Target, a DipZ thioredoxin-like C-terminal domain-containing protein from Alphaproteobacteria: MHERPRAELQIRNRLRPNAYRPKGDWTVCKDNATLNQPGGAITCRFHARDLHLVLGPSADDKPPRFKVLVDGKAPGADHGAYIDENGDGTMSDQRLYQLVRQSGAVGGRLFEIQFLDVGAQAFAFTFG

Starting nanobody, numbered sequentially: EVQLVESGGGLVQAGGSLRLSCVASGITLSGRLLAWYRQPPGNERDWVATIFRDLTFYADSVKGRFTVSRDNAKNTLYLQMNSLEPEDTATYYCWDSEENIWGQGTLVTVSS

Co-folded model of the target and the binder:
């Protein structure tokens, strides 16, 4: 039996602009992208109640910090389990991070994650 | 046609200051992720500073001495370089992440 997540995106040698848009200095590999300098971002337009992103640190010494925006603003009540109302979070290990859960009616939104520290790795989005 | 043009480089004594400019045409710089890189003679291009929206980031070697900023009205990215050291000698390039476009560079030479 073959299962595929509805909107899972894997970062490969070639990124698809329509799925998401990375900004900053990234090294793109078959299974991930690694941020080479602090001050990178990924944007993604989505229409789902939940947005999840597989993230992980490239080194163990300090968890990279990140900030999430929804439509250019703090997520507030739409914050997921791994960030606060202001959109602030850290990635201490590689896992699926629930970053946005729309609290009211589900609409199309612009997701942005800003990486404040070097060493963030991004693998895939999923939506629910 | 999208272009980035750096200026403001030159010869300066150690301890001195310079301000580099990067003027953009064909794109609007507001809100974009922009960066300064430098290439010392005979070496690879190194990251210096990044600006994205209201956030700024600096390489450890320039923190406290360099300031990146953007003037949206002039569509210009700046790098203010203070307390220059001979190790800062390099050709400085501005970079636009979204279009993956580089300027042609401006040479900074810091004499001891």
């Amino acid at each position: 039996m073959h299962e595929r997540p509805r909107a899972e995106l894997q970062i490969r040698n070639r990124l698809r602009p329509n799925a998401y848009r990375p900004k900053g200095d990234w090294t793109v590999c078959k299974d991930n992208a690694t941020l080479n300098q602090p001050g990178g971002a990924i944007t993604c337009r989505f229409h789902a109640r939940d947005l999840h992103l597989v993230l992980g640190p490239s080194a163990d010494d300090k968890p990279p910090r990140f900030k999430v925006l929804v439509d250019g603003k703090a997520p507030g009540a739409d914050h997921g389990a791994y960030i606060d109302e202001n959109g602030d979070g850290t990635m201490s290990d590689q896992r699926l991070y629930q970053l946005v859960r729309q609290s009211g009616a589900v609409g199309g939104r612009l997701f942005e994650i800003q990486f404040l520290d070097v060493g963030a790795q991004a693998f895939a989005f999923t939506f629910g | 046609e999208v272009q980035l043009v750096e200026s403001g480089g030159g010869l300066v004594q150690a301890g001195g200051s310079l301000r580099l400019s990067c003027v953009a045409s064909g794109i609007t710089l507001s809100g974009r992720l922009l960066a300064w890189y430098r290439q010392p003679p005979g070496n690879e291009r190194d990251w210096v500073a990044t600006i994205f929206r209201d956030l700024t980031f600096y390489a450890d070697s320039v923190k406290g001495r360099f300031t990146v900023s953007r003037d949206n009205a002039k569509n210009t990215l700046y790098l203010q370089m203070n307390s220059l050291e001979p190790e800062d000698t390099a050709t400085y390039y501005c970079w636009d992440s979204e279009e993956n476009i580089w300027g042609q560079g401006t040479l900074v030479t810091v004499s001891s």

The site includes the target's strand residues Arg21, Lys23, Gly39, Gly40, Ala41, Glu112 and Gln114, and its loop residues Gly24, Asp25, Gln37, Pro38 and Leu116. All structures and binding effects here are computed, not measured. Swaps are made in the nanobody's current lead, initially the starting design.

## Mutant 1

In CDR2, Phe52 rests against the target's Lys23, Ala41, Glu112 and Gln114; CDR3's Glu99 and Asn100 make no lasting contact. Is Phe52→Tyr + Glu99→Asp + Asn100→Gly a weaker or stronger predicted partner?

Stronger, it appears, and it becomes the current lead. Tyr52 keeps the packing and adds a hydrogen bond to Glu112, while the nanobody's Trp95, Ser97 and Glu98 gain packing. The hydroxyl plausibly helps, but no swap is isolated.

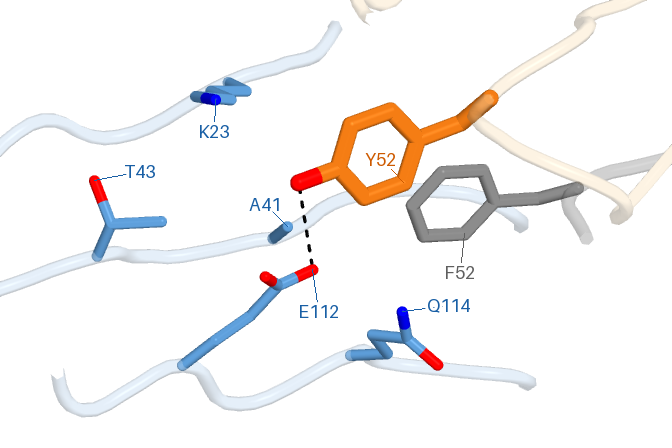
Phe52→Tyr near Lys23, Glu112 and Gln114, with the old side chain gray, the new orange and target residues blue. Each close-up shows one of several predicted models, with close polar atoms joined by dashes; only those that persist from model to model count as bonds in the text.

## Mutant 2

CDR2's Thr50 grazes the target's Pro38 and Gly39. In the model, does Thr50→Asp tighten or loosen the complex?

It loosens it greatly, leaving no reliable pose. A carboxylate here probably sheds water without finding a positive partner.

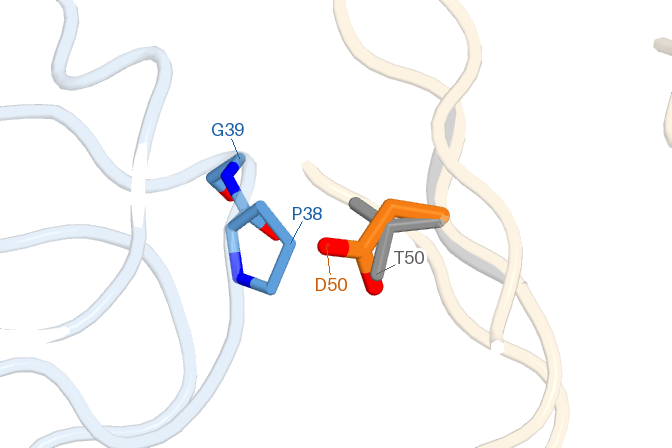
Thr50→Asp overlaid on the earlier pose, near Pro38 and Gly39.

## Mutant 3

Tyr52 bonds to the target's Glu112, and CDR2's Phe57 lies against its Pro38, Gly39 and Leu116. True or false: Tyr52→Val + Phe57→Tyr is predicted to favor binding?

False; it strongly disfavors it. No dependable placement emerges. Valine likely cannot span tyrosine's contacts, though either swap could be responsible.

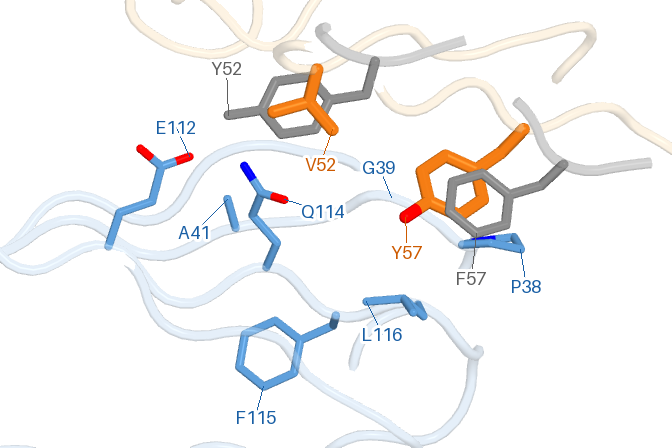
Tyr52→Val + Phe57→Tyr near Pro38, Glu112, Gln114 and Leu116.

## Mutant 4

Ser97 touches the target's Gly24 and hydrogen-bonds to its backbone; Asp99 has no stable partner. Is Ser97→Thr + Asp99→Arg a weaker or stronger predicted binder?

Much weaker, with an uncertain pose. Threonine's methyl may crowd Gly24, or arginine may suit this partly basic surface poorly.

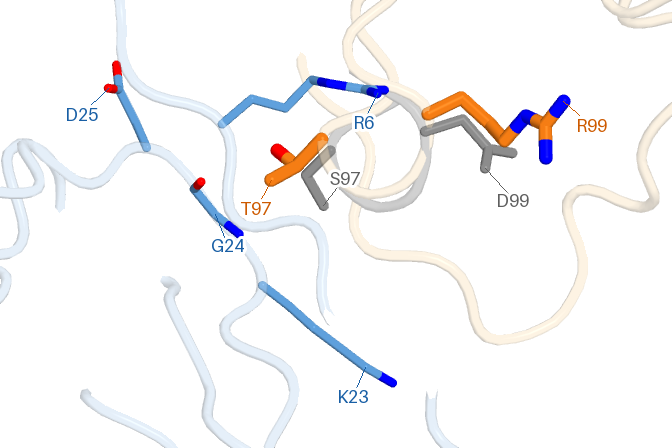
Ser97→Thr + Asp99→Arg overlaid on the earlier pose, near Arg6, Lys23 and Gly24.

## Mutant 5

Tyr52 sits against the target's Lys23 and Glu112, while Asp99 and Gly100 hold nothing steadily. Does Tyr52→Arg + Asp99→Ser + Gly100→Val tighten or loosen the modelled complex?

It loosens it sharply, and the model cannot settle on an arrangement. Arginine could pair with Glu112, but lacks the ring and might repel Lys23. The CDR3 swaps may also contribute.

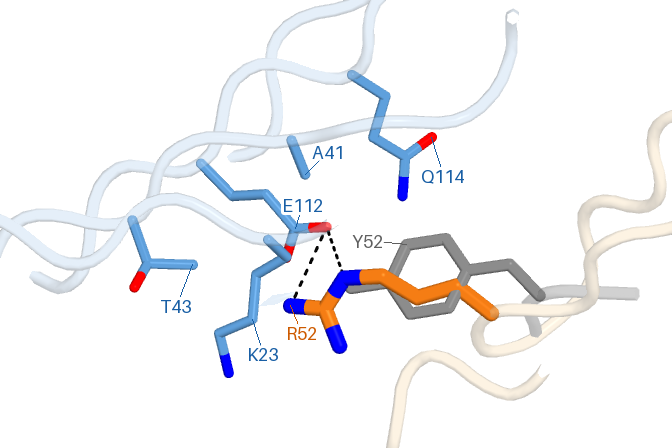
Tyr52→Arg near Lys23, Glu112 and Gln114.

## Mutant 6

Thr50 and Phe57 meet the target's Pro38 and Gly39. CDR2's Arg53 forms a salt bridge with its Glu112 but lies near the like-charged Lys23. True or false: Thr50→Ile + Arg53→Leu + Phe57→Met should favor binding in the model?

False, by a wide margin. No trustworthy pose remains. Giving up both a salt bridge and an aromatic face probably outweighs any hydrophobic gain.

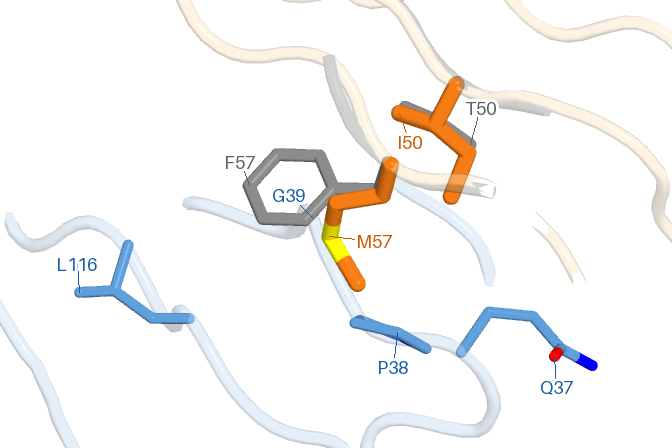
Thr50→Ile + Phe57→Met overlaid on the earlier pose, near Pro38, Gly39 and Leu116.

## Mutant 7

Tyr52 covers the target's Lys23, Ala41, Glu112 and Gln114. Is Tyr52→Ile a weaker or stronger predicted partner?

Far weaker. Ile52 only brushes Glu112 and Gln114, and the nanobody shifts. Its Thr50 and Arg53 gain packing on Gly39 and Leu69 respectively, but Trp95 leaves Asp25. Hydrophobicity alone apparently cannot replace tyrosine's reach and flat shape.

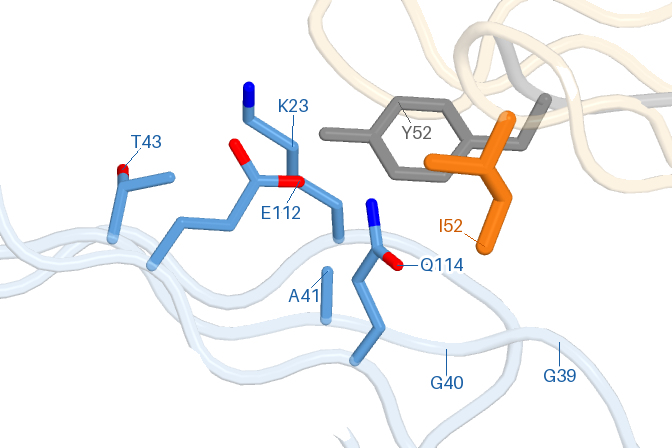
Tyr52→Ile near Lys23, Ala41, Glu112 and Gln114.

## Mutant 8

CDR3's Glu98 forms salt bridges with the target's Arg21 and Lys23; Asp99 remains unpaired. Does Glu98→Asp + Asp99→Tyr tighten or loosen the computed complex?

Neither, appreciably, so the current lead stays. Asp98 bridges only to Lys23, and Tyr99 finds no steady partner. The shifted pose loses some packing but separates Arg53 from Lys23, which may compensate.

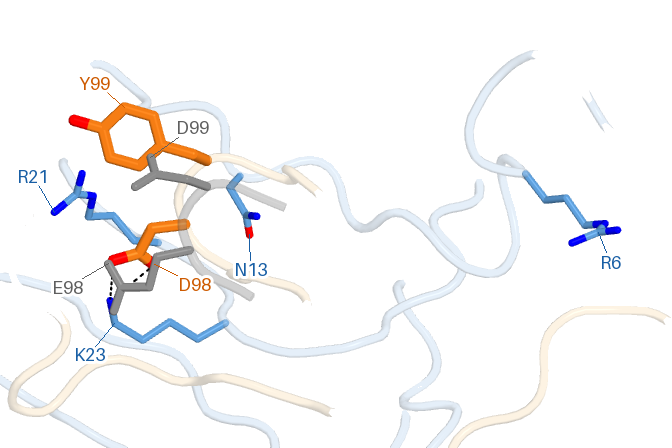
Glu98→Asp + Asp99→Tyr near Arg21 and Lys23.

## Mutant 9

Glu98 both packs against and pairs with the target's Lys23, and also reaches Arg21. True or false: Glu98→Thr is expected to favor binding?

False; predicted binding suffers badly, with no convincing pose. Since the aspartate mutant holds up, negative charge seems more important here than length.

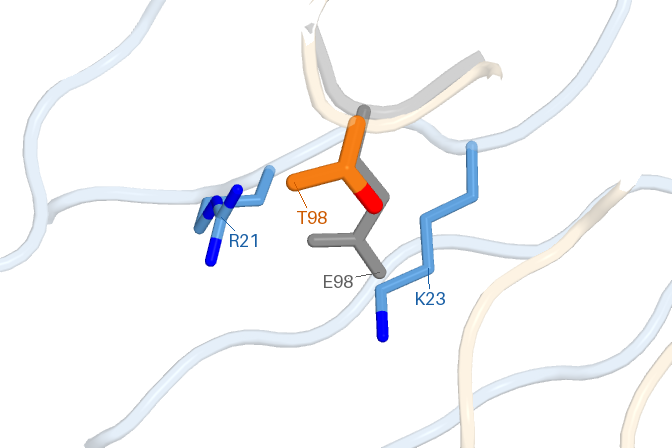
Glu98→Thr overlaid on the earlier pose, near Arg21 and Lys23.

## Mutant 10

Tyr52 bonds to the target's Glu112, Ser97 to its Gly24, and Asp99 to nothing steadily. Is Tyr52→Phe + Ser97→Glu + Asp99→Glu a weaker or stronger modelled partner?

Much weaker. Phe52 makes only glancing contact. Glu97 keeps the Gly24 bond and reaches Lys23, but the nanobody's Trp95 loses Gly24 and Leu33 loses Gly40. Phe52 packs well in the starting design, so Glu97's bulk may be disturbing the fit.

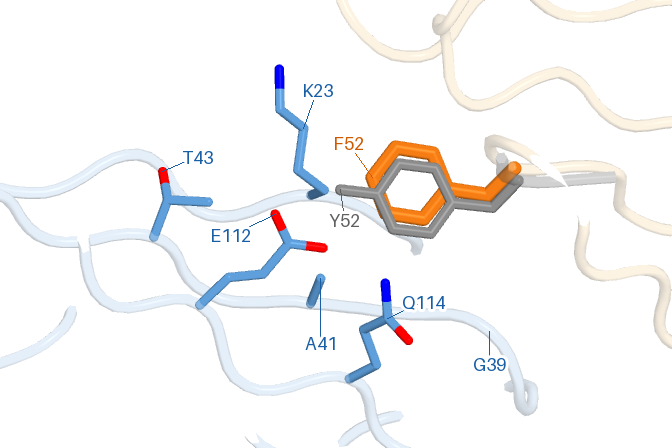
Tyr52→Phe near Lys23, Ala41, Glu112 and Gln114.

## Mutant 11

Arg53 pairs with the target's Glu112 near Lys23, and Phe57 covers Pro38, Gly39 and Leu116. In the model, does Arg53→Lys + Phe57→Trp tighten or loosen the complex?

It tightens it, and this becomes the current lead. In a shifted pose, Lys53 keeps the salt bridge without the close approach to Lys23. Trp57 retains the packing and hydrogen-bonds to Leu116's backbone, presumably through its indole NH. Either swap could supply the gain.

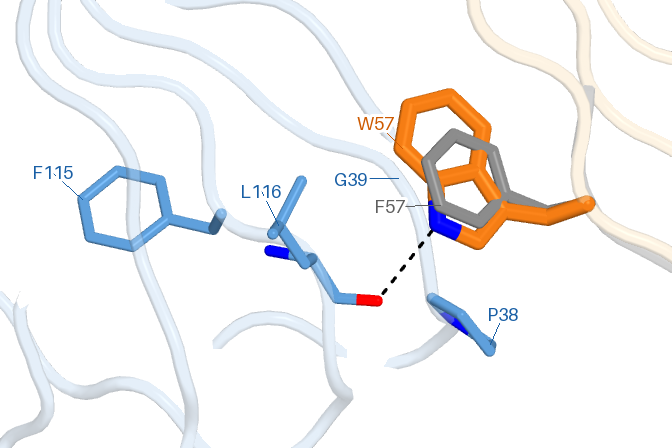
Phe57→Trp near Pro38, Gly39 and Leu116.

## Mutant 12

In CDR1, Gly31 skims the target's Lys23, and Leu33 nestles against Lys23, Gly24 and Gly40. Ser97 bonds to Gly24. True or false: Gly31→Pro + Leu33→Pro + Ser97→Ile favors predicted binding?

False; it does far worse and yields no credible pose. The prolines may distort CDR1, and isoleucine may crowd Gly24.

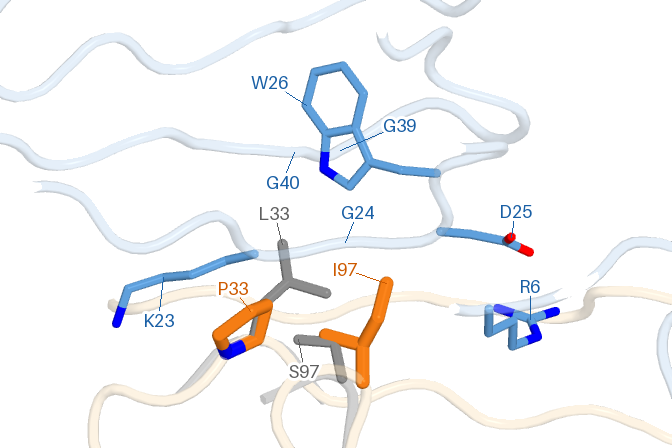
Leu33→Pro + Ser97→Ile overlaid on the earlier pose, near Lys23, Gly24 and Gly40.

## Mutant 13

Leu33 and Tyr52 both touch the target's Lys23, and Tyr52 bonds to Glu112. Is Leu33→Ile + Tyr52→Trp a weaker or stronger predicted binder?

Far weaker. Ile33 keeps leucine's contacts and adds Gly39, but Trp52 loses Lys23 and Glu112, and Ser97's bond to Gly24 disappears. The larger ring is the likelier cause, though it is not tested alone.

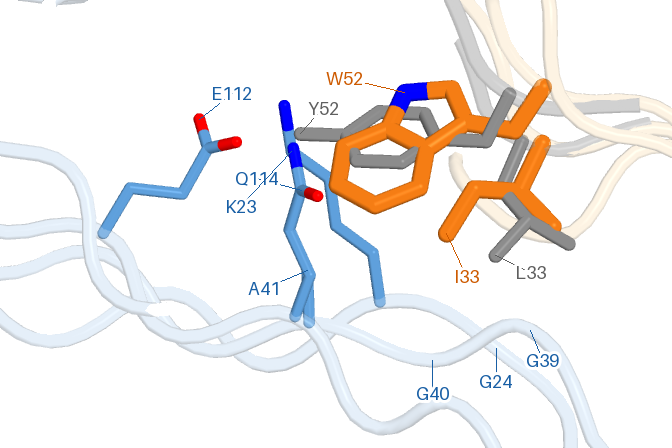
Leu33→Ile + Tyr52→Trp near Lys23, Gly24, Ala41 and Glu112.

## Mutant 14

Tyr52 offers ring packing and a hydrogen bond to the target's Glu112. Does Tyr52→Thr tighten or loosen the modelled complex?

It loosens it greatly. Thr52 makes no lasting contact, the pose moves, and Lys53 loses its salt bridge. A hydroxyl on so short a side chain evidently cannot stand in for tyrosine.

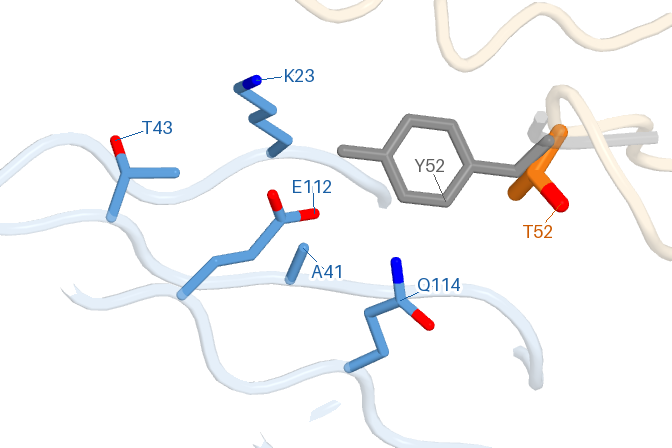
Tyr52→Thr near Lys23, Glu112 and Gln114.

## Mutant 15

Ser97 sits against the target's Gly24, bonded to its backbone. True or false: Ser97→Asn is predicted to favor binding?

False; it strongly disfavors it, leaving the placement unresolved. Asparagine can form hydrogen bonds too, so its size is the likely problem.

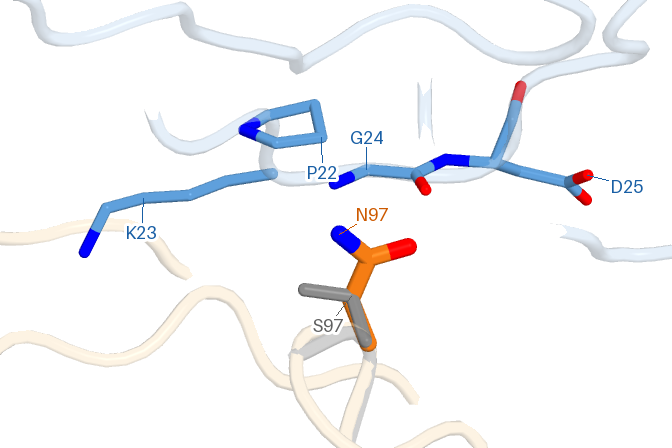
Ser97→Asn overlaid on the earlier pose, near Lys23, Gly24 and Asp25.

## Mutant 16

Ser97 supplies both packing and a hydrogen bond at the target's Gly24. Is Ser97→Gly a weaker or stronger predicted partner?

Stronger, and it becomes the current lead. Gly97 bonds to Gly24 backbone to backbone. Removing the side chain probably lets the two main chains meet more comfortably.

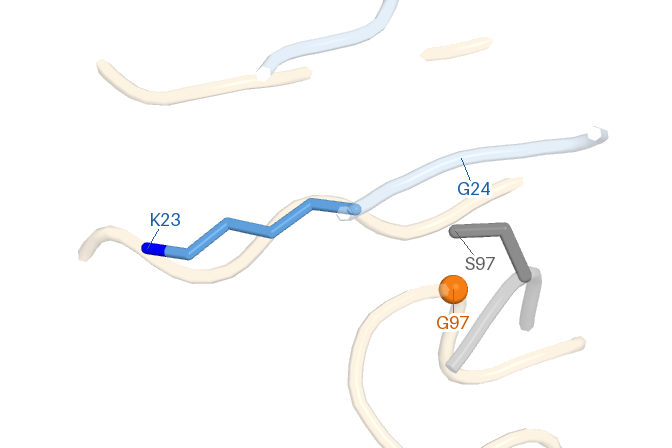
Ser97→Gly near Lys23 and Gly24.

## Mutant 17

Gly97 shares a main-chain hydrogen bond with the target's Gly24. Does Gly97→Tyr tighten or loosen the computed complex?

It loosens it severely, with no reliable pose. There seems to be no room for a ring, consistent with the poor showing of every mutant carrying something larger than serine here.

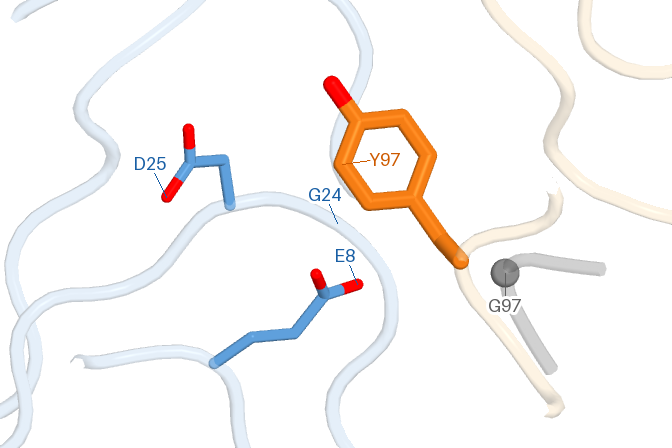
Gly97→Tyr near Glu8, Gly24 and Asp25.

## What the target wants

The best design overall is mutant 16: EVQLVESGGGLVQAGGSLRLSCVASGITLSGRLLAWYRQPPGNERDWVATIYKDLTWYADSVKGRFTVSRDNAKNTLYLQMNSLEPEDTATYYCWDGEDGIWGQGTLVTVSS

It carries Phe52→Tyr + Arg53→Lys + Phe57→Trp + Ser97→Gly + Glu99→Asp + Asn100→Gly. Its predicted binding is far better than the starting design's, and its interface is modelled with confidence.

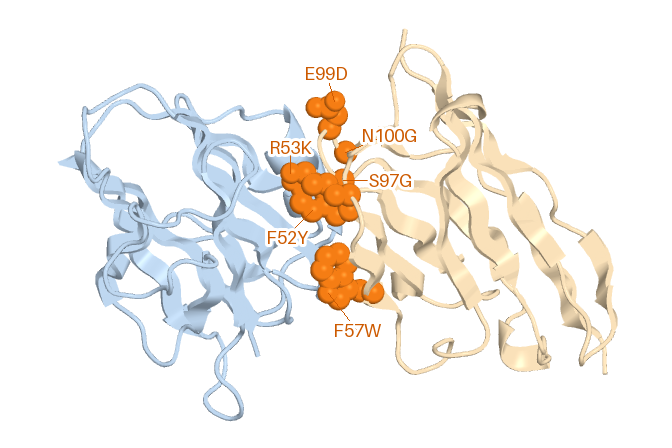
The whole final complex, target pale blue and nanobody pale orange, with side chains that differ from the start as orange spheres.

In CDR2, the predictions favor tyrosine at 52, spanning the target's Lys23, Ala41 and Gln114 while bonding to Glu112. Beside it they favor a positive residue at 53 for Glu112 and an aromatic at 57 over Pro38, Gly39 and Leu116, with lysine and tryptophan the best pair tried.

In CDR3, they favor glycine at 97 against Gly24 and an acid at 98 for Lys23. Asp99 pairs with Arg21 in the final model, although it lacks a steady partner earlier. The nanobody's Leu33 and Trp95 pack around Gly24, while framework Tyr37 bonds to Asp25 and Trp47 rests on Gln37 and Pro38; none of these four is tested alone.

The predictions argue against aspartate at 50, short or branched side chains at 52, anything larger than serine at 97, and loss of the negative charge at 98.